# Mutational analysis of a minibinder against a HicB-like antitoxin

The target was a HicB-like antitoxin of toxin-antitoxin system domain-containing protein from Clostridia.

Target sequence: MVYVFPAIFTPVENGYAIRFPDLPGTNSQGSNLANAIYMARDALATWLDYLMDEKAVIPTPSKAKDISLEDGQFSTMIDIDMTAYRRHKNSKAVKKTLSIPSWLNEEAEAQNVNFSAILQDALKEHLGIQTSEK

Starting binder sequence: SAERDAEVRAYADKHFPDAAELARRLGLNPAVVREQILFYVAHAYDIMMNDDLSVDEKVRKIENLGEFIAEKMPGFADRFRGFLDEMIELIRQ

The two are predicted to dock like this:
Amino acid sequence: MVYVFPAIFTPVENGYAIRFPDLPGTNSQGSNLANAIYMARDALATWLDYLMDEKAVIPTPSKAKDISLEDGQFSTMIDIDMTAYRRHKNSKAVKKTLSIPSWLNEEAEAQNVNFSAILQDALKEHLGIQTSEK
Amino acid sequence: SAERDAEVRAYADKHFPDAAELARRLGLNPAVVREQILFYVAHAYDIMMNDDLSVDEKVRKIENLGEFIAEKMPGFADRFRGFLDEMIELIRQ
């Protein structure tokens, strides 16, 4: 699902401060405009991800006409595809520390078994997740 | 409320007395850092005060917030740890 929120950019000594009026947990800063837009989208994505994990309410975005700006500030709409963001985040490998019987470990090592690959295949089979064919 | 806002500011001042100096040393804007600190302190405070949550749920949420903050503001992680540990102690009273 794509989310769109207004962000307010305030010029500061070495770049921009960024604030989302509807999402106070997203305050951030960037060293120039391009970096500030990147930091704004990252802050939006990470905070929305946190709210989703906590099953918290995601606020309704303010309308552009309701945003008040001080001299020197500007606003723009920042978008994020949270489905794509969370899919990419969840594809990263994690480490798991496990114990197996020593006899099984010795036999697996003697055959040069790839423990990670076998574990992943076994988990996919148990969960009913279809693996890709060659 | 005014009482909530006063308590949030008090916790922020207690646990982050050097925030502006530390922000400058880290190359961060002190006003941006102050606003972020106030928000996270308020978020943790609101979890603690939420009567709809059990003690275990409050502690889990504070721990998850702590993990998020440590990644987002690594230069302030130790100070946030001290604050969040105090919140957990109050929750368990």

All structures and outcomes described here were computational predictions, not laboratory measurements.

## 1. K61L

In the starting design, which served as the first reference, Lys61 on binder helix 4 formed a salt bridge with target Glu54. The K61L mutant scored below the reference and was dropped. Leucine still lay against Glu54 but could not pair with its charge, which probably explains the decline.

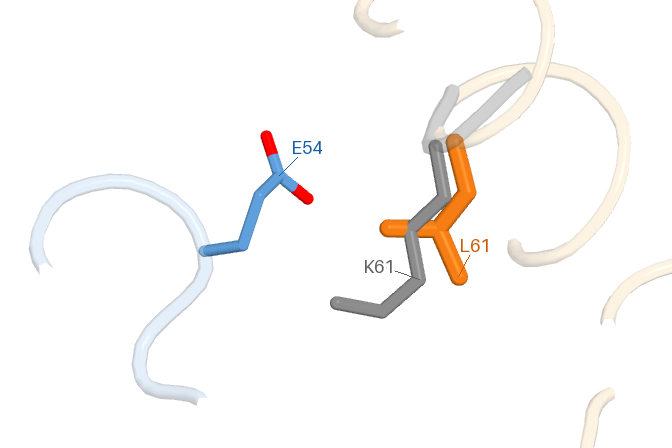
K61L beside target Glu54, with the old side chain in gray, the new one in orange and the target in blue. These views use one predicted model apiece and draw its polar contacts as dashes; some don't hold up in repeat predictions, and the text doesn't count them.

## 2. V32E and F39E

Two glutamates were placed on binder helix 3, where Val32 had contacted target Ala17 and Ser28, and Phe39 had covered target Pro24, Gly25 and Trp47. This mutant scored far below the reference. Glu32 only grazed target Arg19 and Asn27, while Glu39 kept Pro24 alone. Binder Tyr40 gained contacts, but hydrogen bonds to target Gln29 and the Asn27 backbone were lost. Placing charge at a packed site may have been costly, although the two effects were not separated.

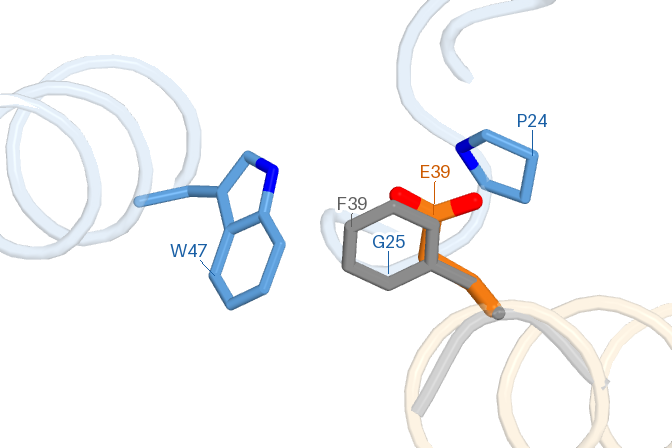
F39E near target Pro24, Gly25 and Trp47, with the old binder laid onto the new pose.

## 3. Q36L

Gln36 on binder helix 3 rested on target Asn27 and hydrogen-bonded to its backbone. With Q36L, the design scored far above the reference and replaced it. Leucine packed against target Gly25 and Asn27, binder Tyr40 gained packing and a hydrogen bond at the Gly25 backbone, and the backbone of binder Gly27 bonded to target Gln29. A nonpolar side chain apparently seated the helix better on this target loop, outweighing the lost bond.

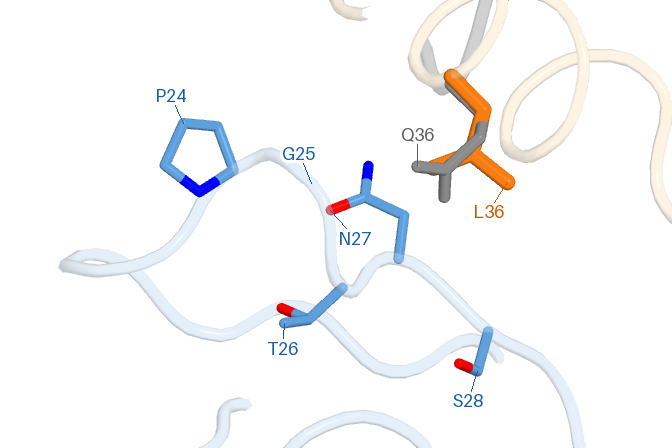
Q36L alongside target residues Pro24 to Ser28.

## 4. H43W and K61Y

Large aromatics replaced binder His43 on helix 3, which touched and hydrogen-bonded to target Tyr50, and Lys61, the partner of target Glu54. The pair scored far below the Q36L reference. No reliable pose emerged, so contacts could not explain the result.

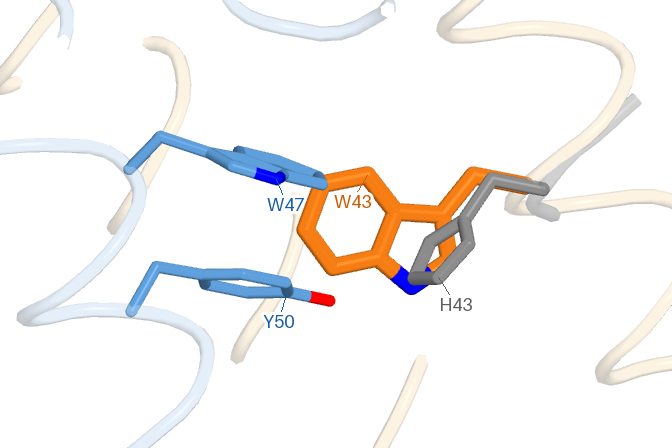
H43W near target Trp47 and Tyr50, with the mutant laid onto the earlier design's pose.

## 5. F68R

Phe68 on binder helix 4 lay against Thr46, Trp47 and Tyr50 of a target helix. F68R scored far below the reference. Arginine kept Tyr50 and formed salt bridges with target Asp49 and Asp53, but left Thr46 and Trp47 and approached the like-charged target Lys89. The new ion pairs seemingly could not repay the lost aromatic packing.

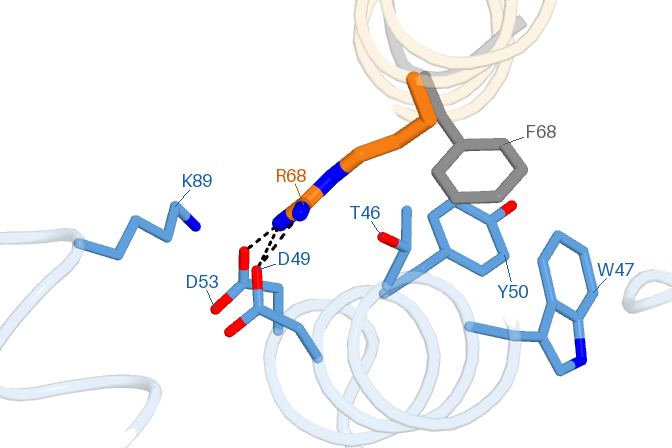
F68R among target Thr46, Trp47, Asp49, Tyr50, Asp53 and Lys89.

## 6. F39W and K72M

F39W enlarged the binder ring over target Pro24, Gly25 and Trp47, while K72M replaced a helix 4 lysine that hydrogen-bonded to target Ser28 and the Asn27 backbone. Together they scored far below the reference. The binder could not be placed with confidence, leaving added bulk and lost hydrogen bonds as possibilities only.

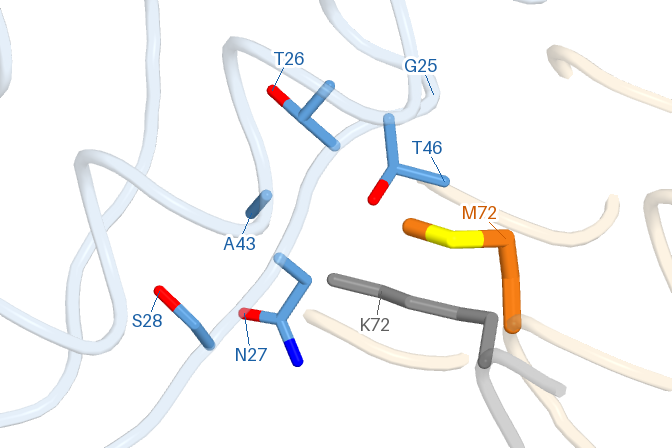
K72M near target Gly25 to Ser28, Ala43 and Thr46.

## 7. L36V and F39G

These mutations shrank binder Leu36, which touched target Gly25 and Asn27, and removed the Phe39 ring from target Pro24, Gly25 and Trp47. The mutant scored about level with the reference and was not retained. Val36 kept Asn27, and Gly39 scarcely reached the loop. Binder His43 gained target Trp47, and binder Lys72 gained target Asp42 and Thr46, perhaps offsetting losses at target Asn27 and Gln29. The ring at position 39 thus appeared dispensable.

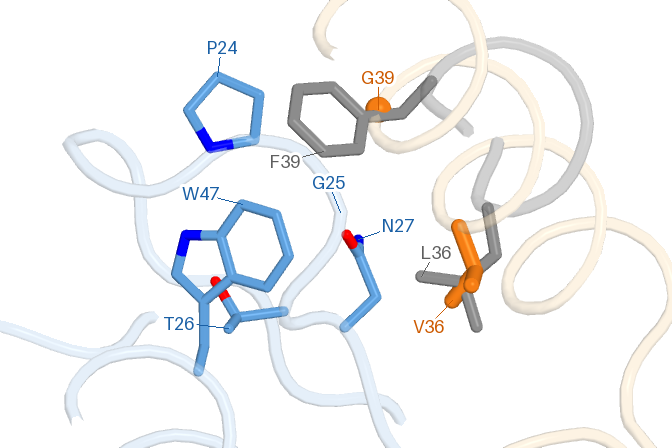
L36V and F39G opposite target Pro24 to Asn27 and Trp47.

## 8. F39E

Binder Phe39, in contact with target Pro24, Gly25 and Trp47, was changed to glutamate, this time alone. The result scored below the reference. Glu39 touched Pro24 and Gly25 and hydrogen-bonded to the Gly25 backbone, while binder Gly27 and Leu28 lost target Gln29. The new bond may not have covered the cost of confining a long, flexible, charged side chain.

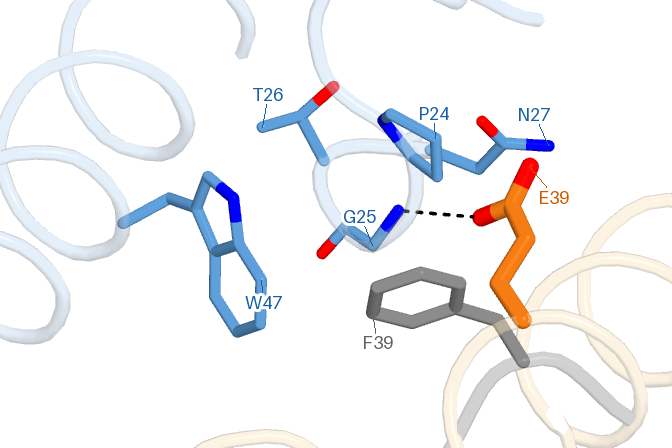
F39E opposite target Pro24 to Asn27 and Trp47.

## 9. F68Y and K72Q

F68Y added a hydroxyl to the binder ring on target Thr46, Trp47 and Tyr50, and K72Q replaced the lysine bonded to target Asn27 and Ser28. This combination scored far below the reference. Its pose was too uncertain to interpret, and neither mutation could be singled out.

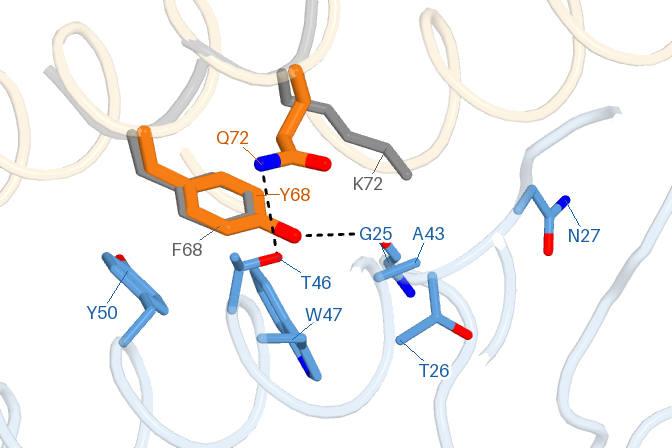
F68Y and K72Q near target Gly25 to Asn27, Ala43, Thr46, Trp47 and Tyr50.

## 10. F68K

Lysine took the place of binder Phe68 against target Thr46, Trp47 and Tyr50. The mutant scored far below the reference. Lys68 retained Thr46 and Tyr50 and paired with target Asp49 and Asp53, but lost Trp47 and sat near target Lys89. As with arginine, a flexible cation seemed a poor substitute for the ring.

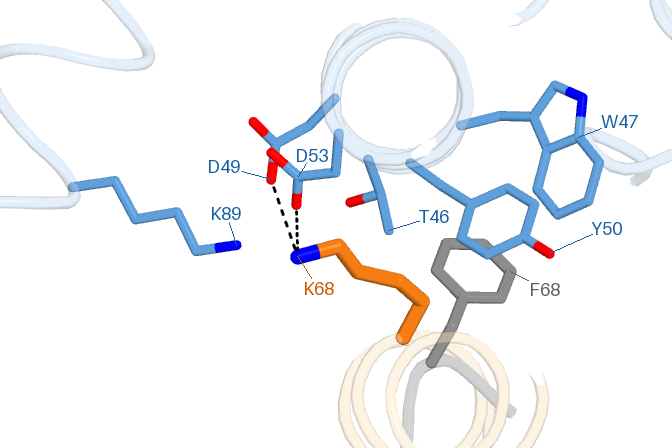
F68K among target Thr46, Trp47, Asp49, Tyr50, Asp53 and Lys89.

## 11. H43F and K61Q

The mutations replaced binder His43, hydrogen-bonded to target Tyr50, and binder Lys61, salt-bridged to target Glu54. Scoring far below the reference, the mutant was discarded. Phe43 packed against target Trp47 and Tyr50 without the hydrogen bond, and Gln61 only brushed Tyr50 and Glu54. Loss of these polar interactions was a likely cause, though their shares were unresolved.

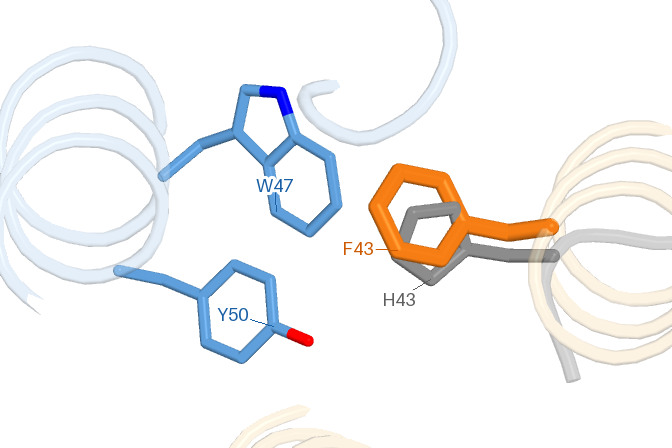
H43F beside target Trp47 and Tyr50.

## 12. F68V and K72Y

Binder Phe68, on target Thr46, Trp47 and Tyr50, became valine, and binder Lys72, bonded to target Asn27 and Ser28, became tyrosine. The double mutant scored far below the reference. It yielded no dependable pose from which to infer a cause.

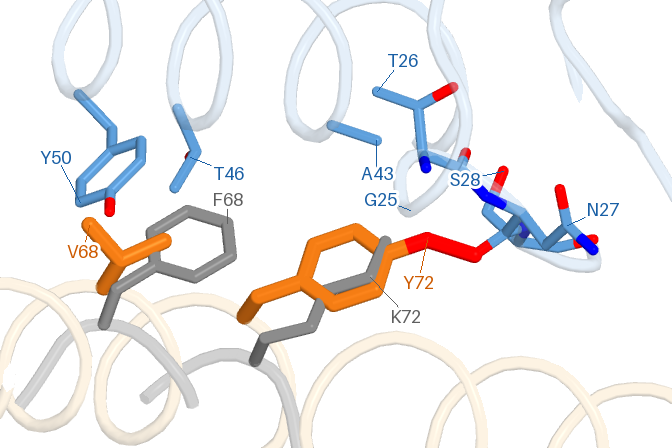
K72Y and F68V near target Gly25 to Ser28, Ala43, Thr46 and Tyr50.

## 13. N29I and F68Y

N29I altered a binder loop residue whose backbone bonded to target Gln29, and F68Y altered the ring on target Thr46, Trp47 and Tyr50. The pair scored below the reference. Ile29 kept its bond and packed against target Val12, Ala17 and Gln29, while Tyr68 kept the ring contacts and bonded to the target Gly25 backbone. However, binder Val32 lost target Ser28 and binder Tyr40 lost Trp47, suggesting that the local gains disturbed neighboring packing.

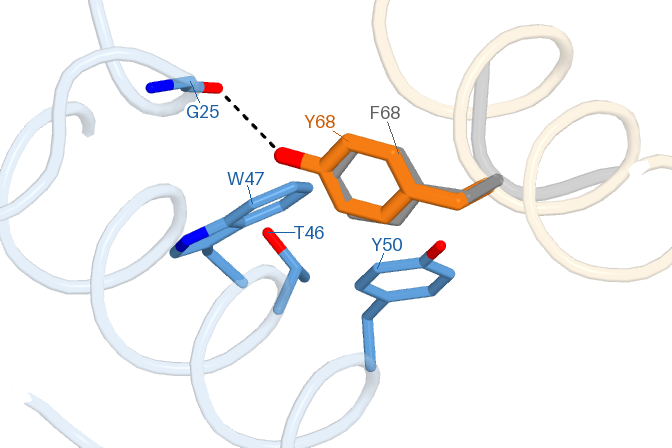
F68Y near target Gly25, Thr46, Trp47 and Tyr50.

## 14. N64S

Asn64 on binder helix 4 touched target Glu54 and hydrogen-bonded to it. N64S scored roughly on a par with the reference, which stayed in place. Serine preserved the bond without the packing, implying that the packing mattered little.

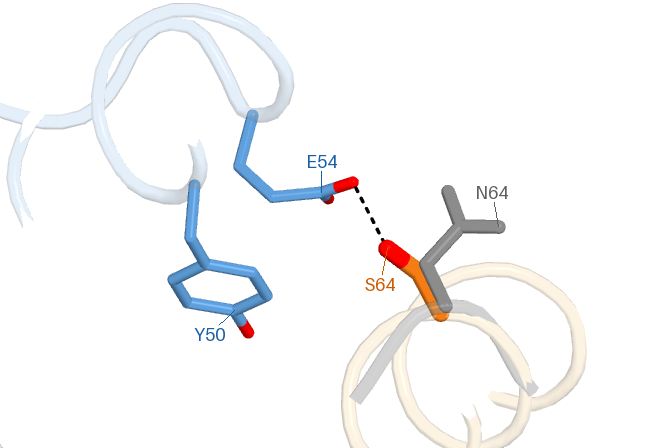
N64S beside target Tyr50 and Glu54.

## 15. F68L

F68L put an aliphatic side chain where the binder ring had met target Thr46, Trp47 and Tyr50. It scored far below the reference. Leucine reached the same residues, but binder Tyr40 lost its packing on target Gly25 and Trp47, and binder Gly27 lost its bond to target Gln29. The size and flatness of phenylalanine probably mattered beyond its hydrophobicity.

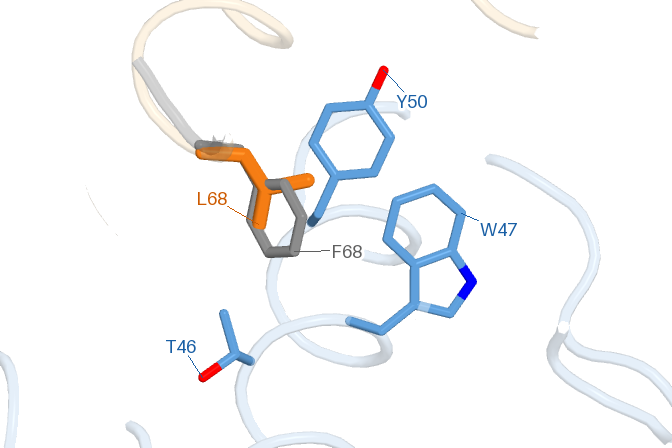
F68L against target Thr46, Trp47 and Tyr50.

## 16. F39D

Aspartate replaced binder Phe39 over target Pro24, Gly25 and Trp47. This mutant scored above the reference, and F39D was carried forward with Q36L. Asp39 retained Pro24 and Gly25 and hydrogen-bonded to the Gly25 backbone, while binder His43 picked up Trp47 and binder Gly27 and Leu28 lost target Gln29. Glutamate had produced the same changes, so contacts did not explain the opposite outcomes. The shorter aspartate may have made the bond with less strain.

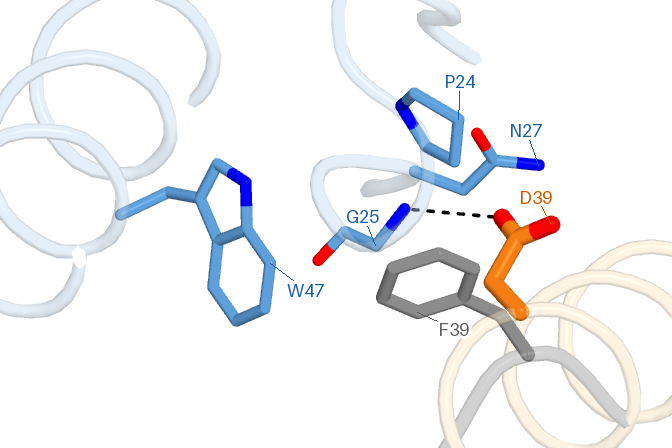
F39D near target Pro24, Gly25, Asn27 and Trp47.

## 17. N29I and K72R

In the new reference, binder Asn29 only skimmed target Val12 and Gln29, and binder Lys72 bonded to the target Asn27 backbone. Combining N29I with K72R gave a mutant that scored above the reference, and both were kept. Ile29 packed against Val12 and Gln29, and its backbone and that of binder Gly27 bonded to Gln29. Arg72 held Asn27 and added target Ser28. Either mutation, or both, could have supplied the gain.

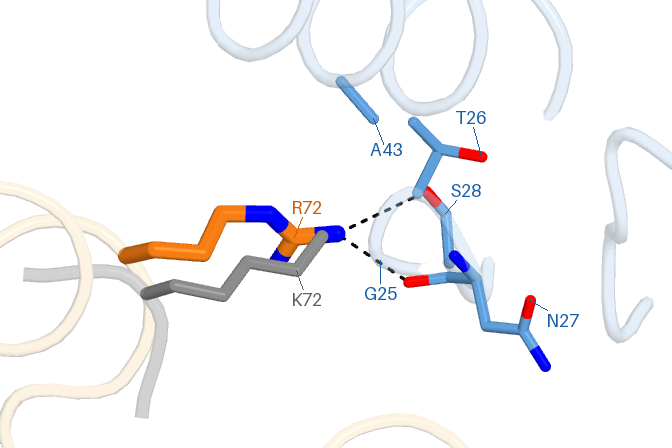
K72R near target Gly25 to Ser28 and Ala43.

## Final design and interface preferences

The best design carried N29I, Q36L, F39D and K72R. It scored far above the starting design, and its interface was predicted with confidence.

Final binder sequence: SAERDAEVRAYADKHFPDAAELARRLGLIPAVVRELILDYVAHAYDIMMNDDLSVDEKVRKIENLGEFIAERMPGFADRFRGFLDEMIELIRQ

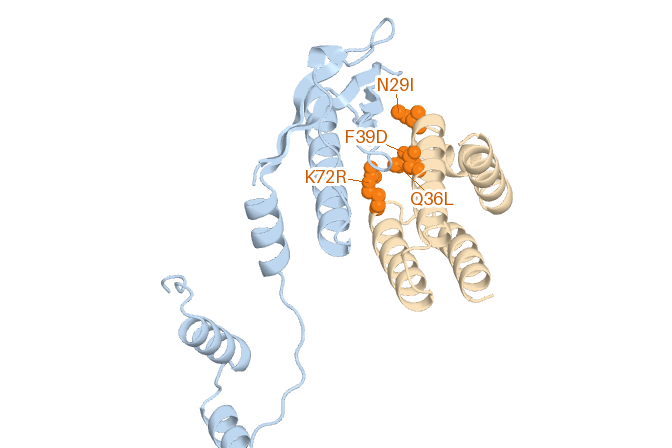
The final complex, with the target in pale blue, the binder in pale orange and side chains that differ from the start as orange spheres.

Along the target stretch from Pro24 to Gln29, the predictions favored compact nonpolar packing combined with hydrogen bonds to the backbone. Binder Leu36 gave the largest gain, and Asp39 was preferred to phenylalanine or glutamate. Binder Val32, Glu35 and Tyr40 completed this face, with Ile29 and Arg72 favored as a pair.

Against the target helix, the predictions favored phenylalanine at binder position 68, facing target Thr46, Trp47 and Tyr50, and a positive charge at position 61, facing target Glu54. Binder His43 retained its bond to Tyr50 but was never tested alone, while position 64 accepted either asparagine or serine as a hydrogen-bond partner.

The predictions argued against cationic side chains or leucine at binder position 68, leucine at 61 and glutamate at 39. Double mutants also cautioned, less directly, against glutamate at 32, larger rings at 39 or 43, and uncharged residues at 72.